Scientist: The target is a truncated long-chain-fatty-acid–CoA ligase from Carboxydothermus, possibly a single domain of it.
Target sequence: MTPREIEDVFYEYAEVLDVAVVGINEPLATENAVAFVVLKDKAYVEKLLEFCRTKLPPRYIPKKIIPVDFIPKTKTGKVLFGELKEKAI
Starting antibody Fv, with HC and LC each numbered sequentially: VH: QVQLVQSGAEVKKPGSSVKVSCKASGGTIRSDGISWVRQAPGQGLEWMGGINPIYRTTNYAQKFQGRVTITADESTSTAYMELSSLRSEDTAVYYCARLREYLDVPSSGIIYFFDIWGQGTTVTVSS VL: QSALTQPASVSASPGQSITISCTGTSSDFGSGSSVSWYQQHPGKAPKLLIFDTSSRPSGVSHRFSGSKSGNTASLTISGLQAEDEADYYCSSYVSSYNDVFGTGTKVTVL

Computed backbone of the complex, before any changes:
């Protein structure tokens, strides 16, 4: 499952304004994956996980879900993955 | 890069109040998870209180309950700490710190830590 | 509010390893508690070294490691270097209600 396919599931949750999944190696492993999410309200982060569990097998859910205020992007709207990976802590 | 920039040093008389600001700079940020920590000369760090970034509740250490007020203004990305009824024992460096959080999926628990600290504001209380 | 107890000072020679303990009560380290560690050089603001008990943020040396057993968390500094001379604080954030700092440990490099 690709990062984009996982992001598409996150976007199905109405409170998600933006998302980026980082650190996915090869199609099989999400063990190091982190999801950065922009939520209308950060208090929804736990309900977002509940929603993801109804849509994704456990192995495809990123190990950390990090609510953020924005996702850094280029002028053309491309995600700055280098900056996100530095912030993955 | 986000930085927390605090207001300048203050000299106050006993019985007065001080209000310290803490502004996030270096980008757009809607941070409500700011805690205040003070350090008296030669002493350790003392948590005063803070705003939880998830639930937006404000909590105060019992020692400061009734004397401290912590607020934030999202439109200016600025947090404030006001300490009233100042005494000489309140002489310290006052830090703001951003409380970060993430949801740990395996445990379903939220993990908290202070990732960015302001430069500190020295408040001196003397007669 | 109780403080987490740390040794007042620890010293060792360059290249040695040291361990700083951080001891609390069961209420300080209750279910779901995490421990973070901060380094503070003289005249400077604290800096995050360890979060979630054992995790290192990006840019922190692998020489710093953390662990916890029962009511005691530990920070280990291996391969001690002169720049490690600083004050070290543990902290526990128990849910959304309170945060508690340790009493602080001064590390001296001999």
């Amino acid at each position: 499952m690709t990062p984009r396919e996982i992001e598409d599931v996150f976007y199905e949750y109405a409170e998600v304004l933006d998302v980026a999944v980082v650190g996915i190696n090869e199609p099989l492993a999400t063990e190091n994956a982190v999801a950065f999410v922009v939520l209308k309200d950060k208090a929804y982060v736990e309900k977002l996980l509940e929603f993801c569990r109804t849509k994704l097998p456990p192995r495809y859910i990123p190990k950390k879900i990090i609510p953020v205020d924005f996702i850094p992007k280029t002028k053309t709207g491309k995600v700055l993955f280098g900056e996100l990976k530095e912030k993955a802590i | 890069q986000v930085q927390l920039v605090q207001s300048g040093a203050e000299v106050k008389k006993p019985g007065s109040s001080v209000k310290v600001s803490c502004k996030a700079s270096g980008g757009t940020i809607r941070s409500d998870g700011i805690s205040w920590v003070r350090q008296a000369p030669g002493q350790g760090l003392e948590w005063m209180g803070g705003i939880n970034p998830i639930y937006r509740t404000t909590n105060y250490a019992q020692k400061f309950q009734g004397r401290v007020t912590i607020t934030a203004d999202e439109s200016t990305s600025t947090a404030y700490m006001e300490l009233s009824s100042l005494r000489s024992e309140d002489t310290a460096v006052y830090y703001c710190a951003r409380l970060r959080e993430y949801l740990d999926v395996p445990s379903s628990g939220i993990i908290y830590f202070f990732d960015i600290w302001g430069q500190g504001t020295t408040v001196t209380v003397s007669s | 509010q109780s403080a987490l107890t740390q040794p007042a000072s620890v010293s060792a020679s360059p290249g040695q390893s040291i361990t700083i303990s951080c001891t609390g009560t069961s209420s300080d380290f209750g279910s779901g508690s995490s421990v973070s560690w901060y380094q503070q050089h003289p005249g400077k603001a604290p800096k995050l070294l360890i979060f979630d008990t054992s995790s290192r943020p990006s840019g922190v040396s692998h020489r710093f490691s953390g662990s916890k057993s029962g009511n005691t968390a530990s920070l280990t500094i291996s391969g001690l270097q002169a720049e490690d001379e600083a004050d070290y604080y543990c902290s526990s954030y128990v849910s959304s209600y309170n945060d508690v700092f340790g009493t602080g440990t001064k590390v001296t490099v001999l």
The structures and binding outcomes discussed here all come from a structure prediction model; none is a measurement.

Trial 1 pairs two HC mutations in CDR-H3, R100Y and P106D. Arg100 makes only slight contact with the target's Ile66, and Pro106 rests against its Lys63. Does predicted binding drop?

Colleague: No, it is predicted to hold steady, so neither mutation is kept. Tyr100 now hydrogen-bonds to the backbone of the target's Lys87 and lies against Lys87 and Ile89, while Asp106 forms a salt bridge with Lys63. The contacts don't explain why these additions bring no gain.

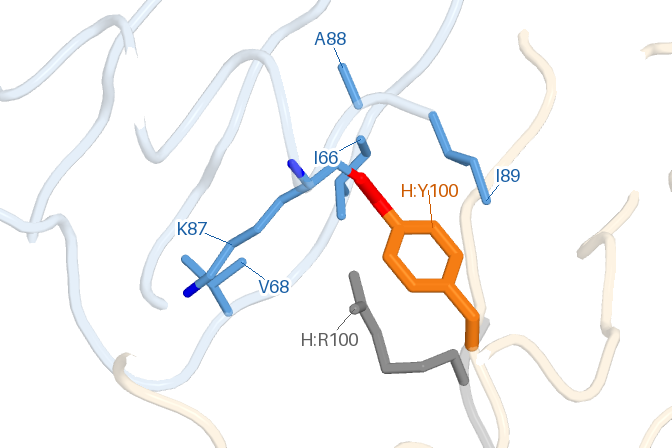
Close-up of HC R100Y, with the old side chain gray, the new one orange, and target residues Ile66, Val68, Lys87, Ala88 and Ile89 blue. Only one of the repeated predictions is pictured each time, with dashes for its possible hydrogen bonds; only those that persist from model to model count as bonds in the text.

Scientist: Trial 2 combines HC S108G with LC N98T. Ser108, in CDR-H3, hydrogen-bonds to the target's Arg53; Asn98, in CDR-L3, has no steady target contact. Is the pair a help, a hindrance, or neither for predicted binding?

Colleague: A help, by the prediction, and both mutations carry forward. Yet Gly108 has only light contact with the target's Glu46, Leu49 and Arg53, and Thr98 still has none that lasts. Elsewhere, HC Tyr55 gains Ala43 and HC Glu101 loses its salt bridge with Lys42. The contacts don't account for the gain, and the two mutations can't be separated.

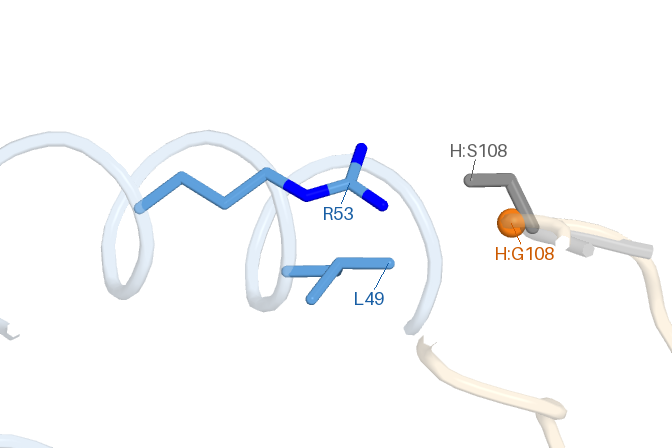
Close-up of HC S108G with target residues Leu49 and Arg53.

Scientist: Trial 3 makes HC L103I and G108Y. Leu103, in CDR-H3, nestles among the target's Val45, Glu46, Leu49 and Ile65, and shares a backbone-to-backbone hydrogen bond with Ile65. Gly108 is the light-contact residue just described. Is the variant predicted to bind more or less avidly?

Colleague: Far less avidly, it's predicted, so the best design so far stands. The model settles on no reliable placement for either new residue. Tyrosine's bulk at 108 may be hard to fit, but L103I could equally be to blame.

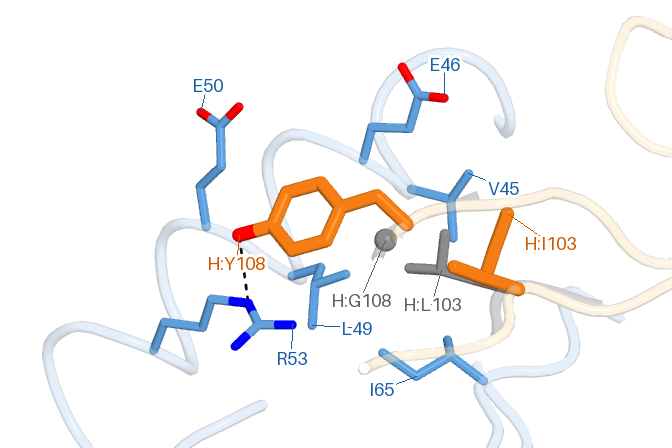
Close-up of HC L103I and G108Y with target residues Val45, Glu46, Leu49, Glu50, Arg53 and Ile65.

Scientist: Trial 4 tries HC G108V with LC F51W. Gly108 is as before; Phe51, a framework residue, lies against the target's Ile89. Does this variant outperform the best design so far in predicted binding?

Colleague: No, it is predicted to underperform badly, and it is dropped. Val108 reaches Leu49, and Trp51 keeps Ile89. HC Asp104 even gains a salt bridge with the target's Lys64, which HC Val105 and Ile111 also meet. But HC Tyr55 loses Ala43, Tyr102 loses Lys64 and Ile110 loses Glu46. Added size at 108 may disturb the neighboring contacts, though F51W came along too.

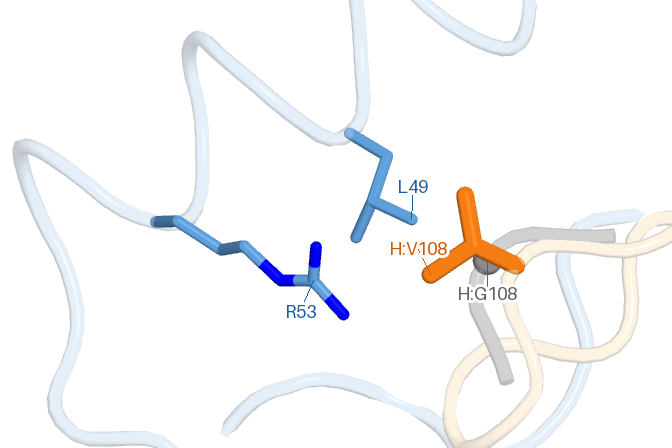
Close-up of HC G108V with target residues Leu49 and Arg53.

Scientist: Trial 5 has HC V105D and LC F51Q. Val105, in CDR-H3, sits against the target's Leu49, Ile61, Pro62, Lys63 and Ile65, and its backbone hydrogen-bonds to Arg53 and to the backbone of Lys63. Phe51 still covers Ile89. Does predicted binding drop?

Colleague: Yes, steeply, by the prediction, and neither mutation is kept. No trustworthy placement emerges for either residue. A charged aspartate probably suits that largely greasy patch poorly, but F51Q also gives up an aromatic ring, so the blame can't be assigned.

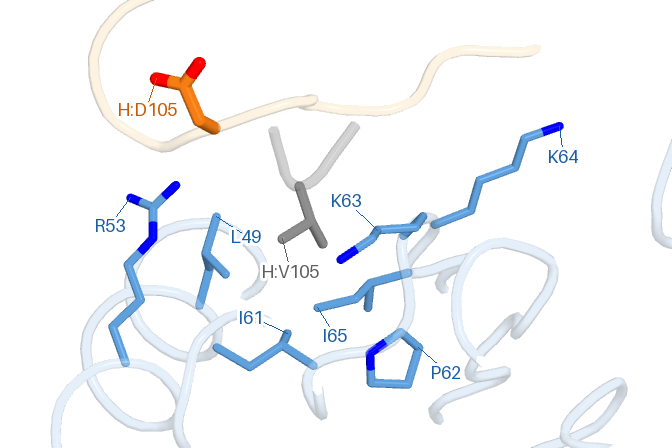
Close-up of HC V105D, laid onto the earlier design's pose, with target residues Leu49, Arg53, Ile61, Pro62, Lys63, Lys64 and Ile65.

Scientist: Trial 6 stays in LC: S34G in CDR-L1 and S95A in CDR-L3. Neither serine has a steady target contact. A help, a hindrance, or neither for predicted binding?

Colleague: A help, the model predicts, and both carry forward. Gly34 and Ala95 have no steady target contact either, so the interface offers no explanation and no way to divide the credit.

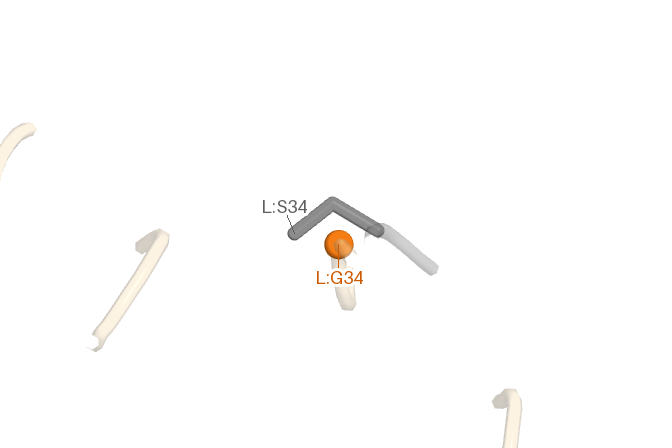
Close-up of LC S34G, with no target residue close enough to be drawn.

Scientist: Trial 7 makes HC I54F and L103Y. Ile54, in CDR-H2, rests on the target's Lys42; Leu103 still fills its place among Val45, Glu46, Leu49 and Ile65. Is the result predicted to bind more or less avidly?

Colleague: Much less avidly, according to the prediction, so the best design so far is unchanged. Neither new side chain is placed with confidence. Tyrosine is larger and more polar than leucine, which may not suit the spot at 103, but I54F may contribute.

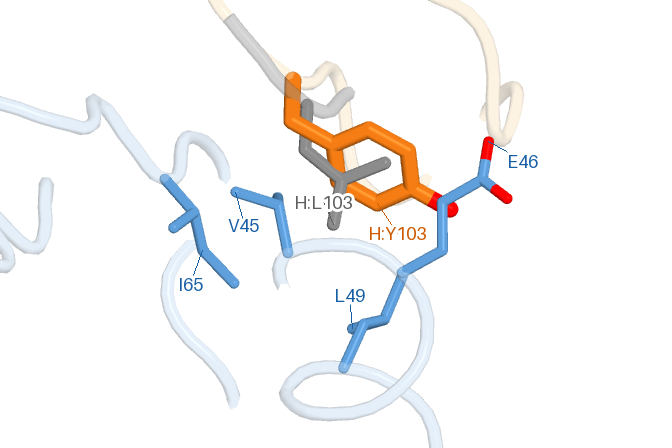
Close-up of HC L103Y with target residues Val45, Glu46, Leu49 and Ile65.

Scientist: Trial 8 goes smaller at the same position, with HC L103A, and larger at another, with HC F113W. Phe113, in CDR-H3, lies against the target's Ile89. Does the variant outperform the best design so far in predicted binding?

Colleague: No, it is predicted to fall far short, and it is set aside. The model gives no dependable placement for Ala103 or Trp113. Alanine is probably too small to replace leucine's contacts, though F113W remains a possible cause.

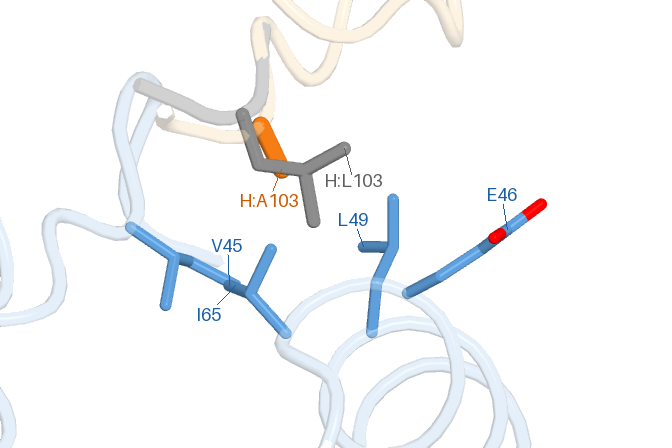
Close-up of HC L103A with target residues Val45, Glu46, Leu49 and Ile65.

Scientist: Trial 9 pairs HC Y102R with LC F51N. Tyr102, in CDR-H3, touches the target's Lys64 and Ile66, and Phe51 touches Ile89. Does predicted binding drop?

Colleague: Yes, and by a wide margin in the prediction; neither is kept. Both new residues lack a reliable placement. Arg102 would bring positive charge toward Lys64, a likely problem, but F51N also swaps an aromatic side chain for a small polar one.

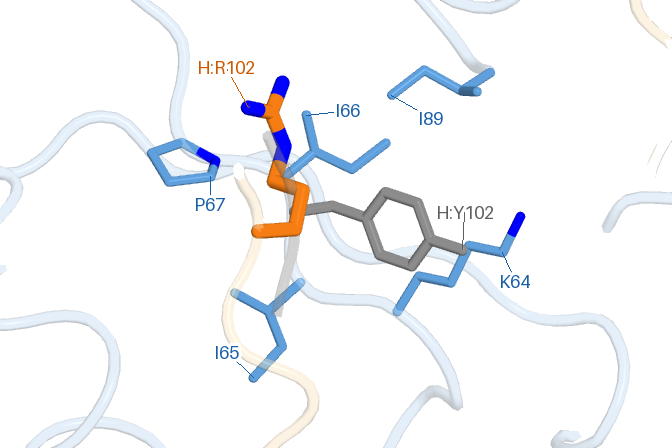
Close-up of HC Y102R, laid onto the earlier design's pose, with target residues Lys64, Ile65, Ile66, Pro67 and Ile89.

Scientist: Trial 10 brings back HC L103I, now with HC D104R. Leu103's contacts are unchanged, and Asp104, beside it in CDR-H3, only grazes the target's Lys63. A help, a hindrance, or neither for predicted binding?

Colleague: A serious hindrance, by the prediction, so both are dropped. Again the model can't place the new residues reliably. Arginine near Lys63 probably adds repulsion between like charges, but L103I is there as well.

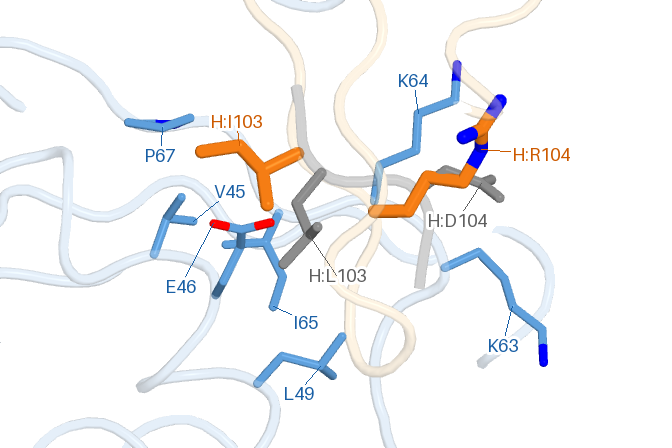
Close-up of HC L103I and D104R, laid onto the earlier design's pose, with target residues Val45, Glu46, Leu49, Lys63, Lys64, Ile65 and Pro67.

Scientist: Trial 11 makes HC P53L and L103V. Pro53, in CDR-H2, has slight contact with the target's Lys42; Leu103 is as before. Is this variant predicted to bind more or less avidly?

Colleague: Less avidly, it's predicted, and neither mutation is kept. Val103 retains the backbone hydrogen bond with Ile65 but loses the side-chain contacts, perhaps because valine is shorter. Leu53 finds no steady contact. The whole pose shifts: HC Tyr55 trades Ala43 and Glu46 for Asp41, Arg100 loses its hydrogen bond to Lys87's backbone, and Arg30 and Ile54 pick up Phe70 and Val68, respectively.

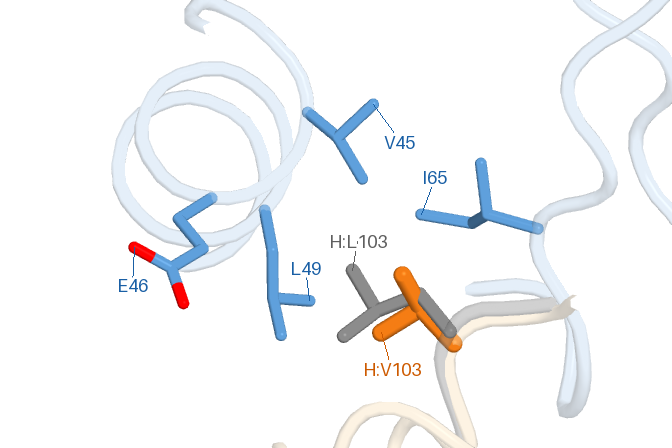
Close-up of HC L103V with target residues Val45, Glu46, Leu49 and Ile65.

Scientist: Trial 12 puts serine at two HC positions, R30S and P53S. Arg30, in CDR-H1, forms a salt bridge with the target's Asp69 and lies against it; Pro53 just reaches Lys42. Does the variant outperform the best design so far in predicted binding?

Colleague: Yes, it is predicted to outperform, and both carry forward. Ser30 replaces the salt bridge with a hydrogen bond to Asp69, and Ser53 still only skims Lys42. The backbone of HC Ser31 now hydrogen-bonds to Lys42, and Arg100 lies against Lys87, while Ile110 loses Glu46. The new contacts may help, but they don't show which serine matters.

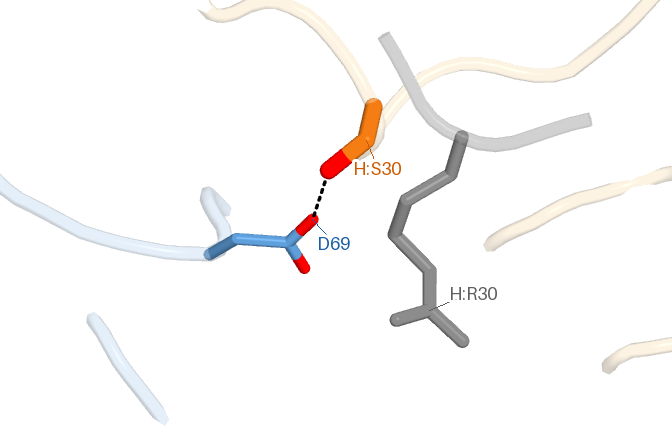
Close-up of HC R30S with target residue Asp69.

Scientist: Trial 13 has HC I54Y and D104K. Ile54 now touches the target's Lys42 and Pro67 and shares a backbone-to-backbone hydrogen bond with Ala43; Asp104 still grazes Lys63. Does predicted binding drop?

Colleague: Yes, the prediction shows a large drop, and both are discarded. Neither residue gets a confident placement. Lys104 would put positive charge near Lys63, a plausible cause, but the bulkier Tyr54 can't be ruled out.

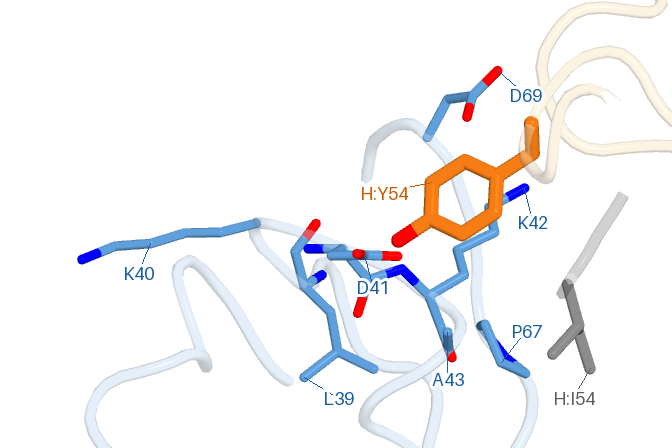
Close-up of HC I54Y, laid onto the earlier design's pose, with target residues Leu39, Lys40, Asp41, Lys42, Ala43, Pro67 and Asp69.

Scientist: Trial 14 combines HC R100S with LC P57G. Arg100's side chain hydrogen-bonds to the backbone of the target's Lys87 and lies against Lys87 and Ile89. Pro57, in CDR-L2, brushes Ile89. A help, a hindrance, or neither for predicted binding?

Colleague: Neither, as far as the prediction shows, so the best design so far stays. Ser100 has no steady contact, and Gly57 still brushes Ile89. HC Asp32 gains a salt bridge with Lys87, which may offset the loss, although HC Arg98 now sits near that same positive charge.

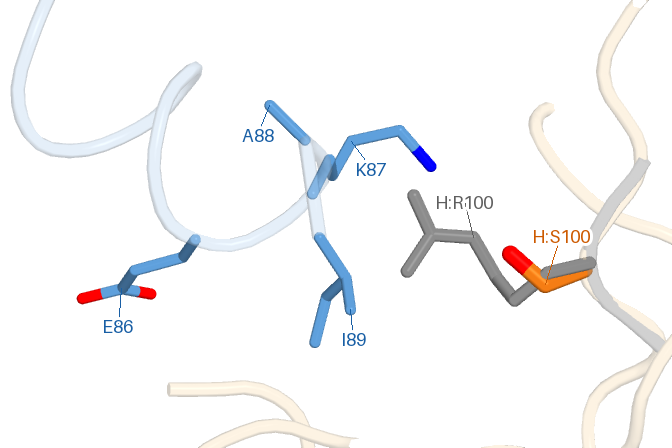
Close-up of HC R100S with target residues Glu86, Lys87, Ala88 and Ile89.

Scientist: Trial 15 makes HC T28R and Y55N. Thr28, in CDR-H1, touches the target's Phe70; Tyr55, in CDR-H2, lies against Ala43 and hydrogen-bonds to Glu46. Is the variant predicted to bind more or less avidly?

Colleague: Far less avidly, in the prediction, and neither is kept. Arg28 keeps Phe70, but Asn55 has only light contact with Lys42 and Ala43 and no hydrogen bond to Glu46. HC Ser31 loses its backbone bond to Lys42, and Asp115 loses Ile89; Arg100 gains a hydrogen bond to Glu86's backbone. Losing tyrosine's large ring probably hurts, though T28R isn't cleared.

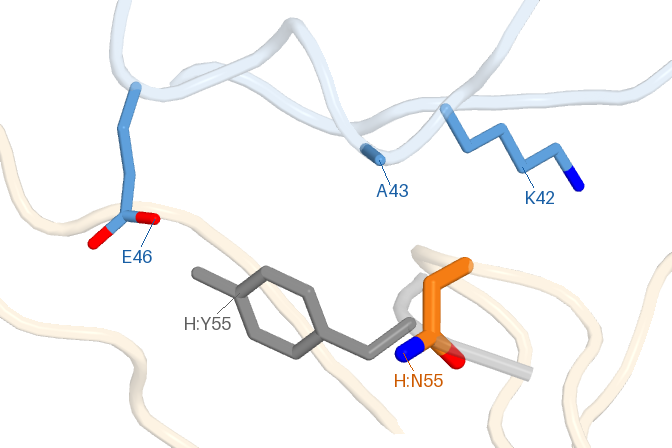
Close-up of HC Y55N with target residues Lys42, Ala43 and Glu46.

Scientist: Trial 16 enlarges two HC residues, T28Y and Y102W. Thr28 touches the target's Phe70, and Tyr102 touches Lys64 and Ile66. Does the variant outperform the best design so far in predicted binding?

Colleague: No, the two are predicted to perform alike, so neither mutation is adopted. Tyr28 adds Pro72 and Lys87 to Phe70, and Trp102 adds Ala88 to its contacts. HC Asp104 gains a salt bridge with Lys64, which Val105 also touches. Trp102 keeps an aromatic surface there, which may be why nothing is lost; why nothing is gained is unclear.

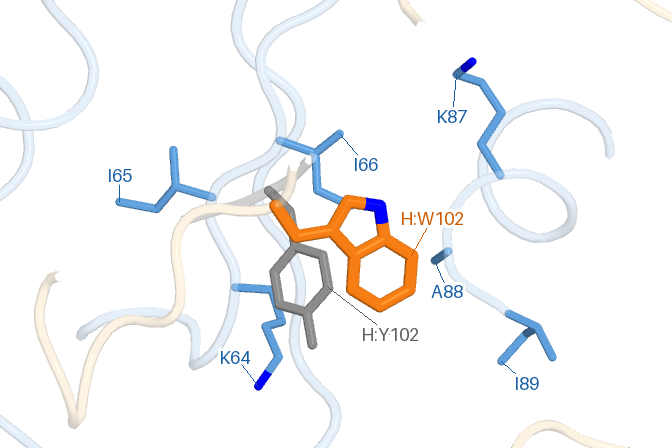
Close-up of HC Y102W with target residues Lys64, Ile65, Ile66, Lys87, Ala88 and Ile89.

Scientist: Trial 17 makes HC T28N and S31E, both in CDR-H1. Thr28 touches the target's Phe70. Ser31's backbone hydrogen-bonds to Lys42 and Asp69, and the residue lies against Val68 and Asp69. Does predicted binding drop?

Colleague: Yes, it is predicted to drop, and neither is kept. Asn28 loses steady contact with Phe70. Glu31 keeps the backbone bond to Lys42 but sits close to Asp69, where like charges probably repel. HC Ile54 also loses its backbone bond with Ala43. New contacts from Tyr102 to Lys87 and Ala88, and a salt bridge from Asp104 to Lys64, don't make up for it.

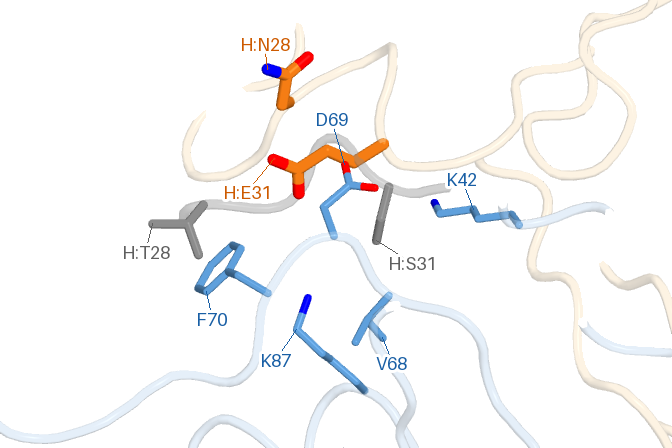
Close-up of HC S31E and T28N with target residues Lys42, Val68, Asp69, Phe70 and Lys87.

Scientist: Which design is the overall best, then?

Colleague: The one from trial 12, predicted to bind far better than the start. It carries R30S, P53S and S108G in HC, and S34G, S95A and N98T in LC.
Final design, HC and LC: VH: QVQLVQSGAEVKKPGSSVKVSCKASGGTISSDGISWVRQAPGQGLEWMGGINSIYRTTNYAQKFQGRVTITADESTSTAYMELSSLRSEDTAVYYCARLREYLDVPSGGIIYFFDIWGQGTTVTVSS VL: QSALTQPASVSASPGQSITISCTGTSSDFGSGSGVSWYQQHPGKAPKLLIFDTSSRPSGVSHRFSGSKSGNTASLTISGLQAEDEADYYCSSYVASYTDVFGTGTKVTVL

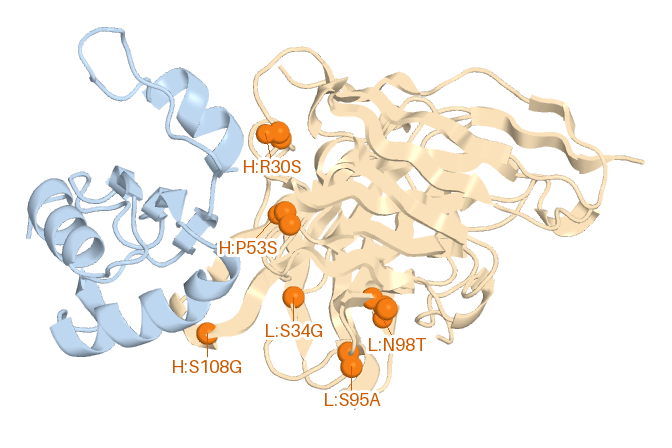
The whole final complex, with the target pale blue, the binder pale orange, and the side chains that differ from the start as orange spheres.

Scientist: What does this target want from a binder?

Colleague: The predictions favor a greasy core in CDR-H3. Leucine at HC 103 sits among Val45, Leu49 and Ile65, and every variant with isoleucine, valine, alanine or tyrosine there does worse, though always with a second mutation. Val105 extends that core, and aspartate there looks risky. At 102 an aromatic residue seems right: tryptophan is tolerated, while arginine appears in a failed pair. Position 108 seems to want something small, since valine and tyrosine both come with large predicted losses.

In CDR-H2, the predictions favor keeping Ile54 and Tyr55, the latter for Ala43 and Glu46. In CDR-H1, small polar residues at 30 and 31 suit Asp69, and a negative charge at 31 is best avoided. Position 100 is forgiving. Near Lys63 and Lys64, added positive charge at 104 looks unwise. LC Phe51 covers Ile89, but its replacements were never tested alone. The helpful LC mutations lie away from the target, and why they help remains open.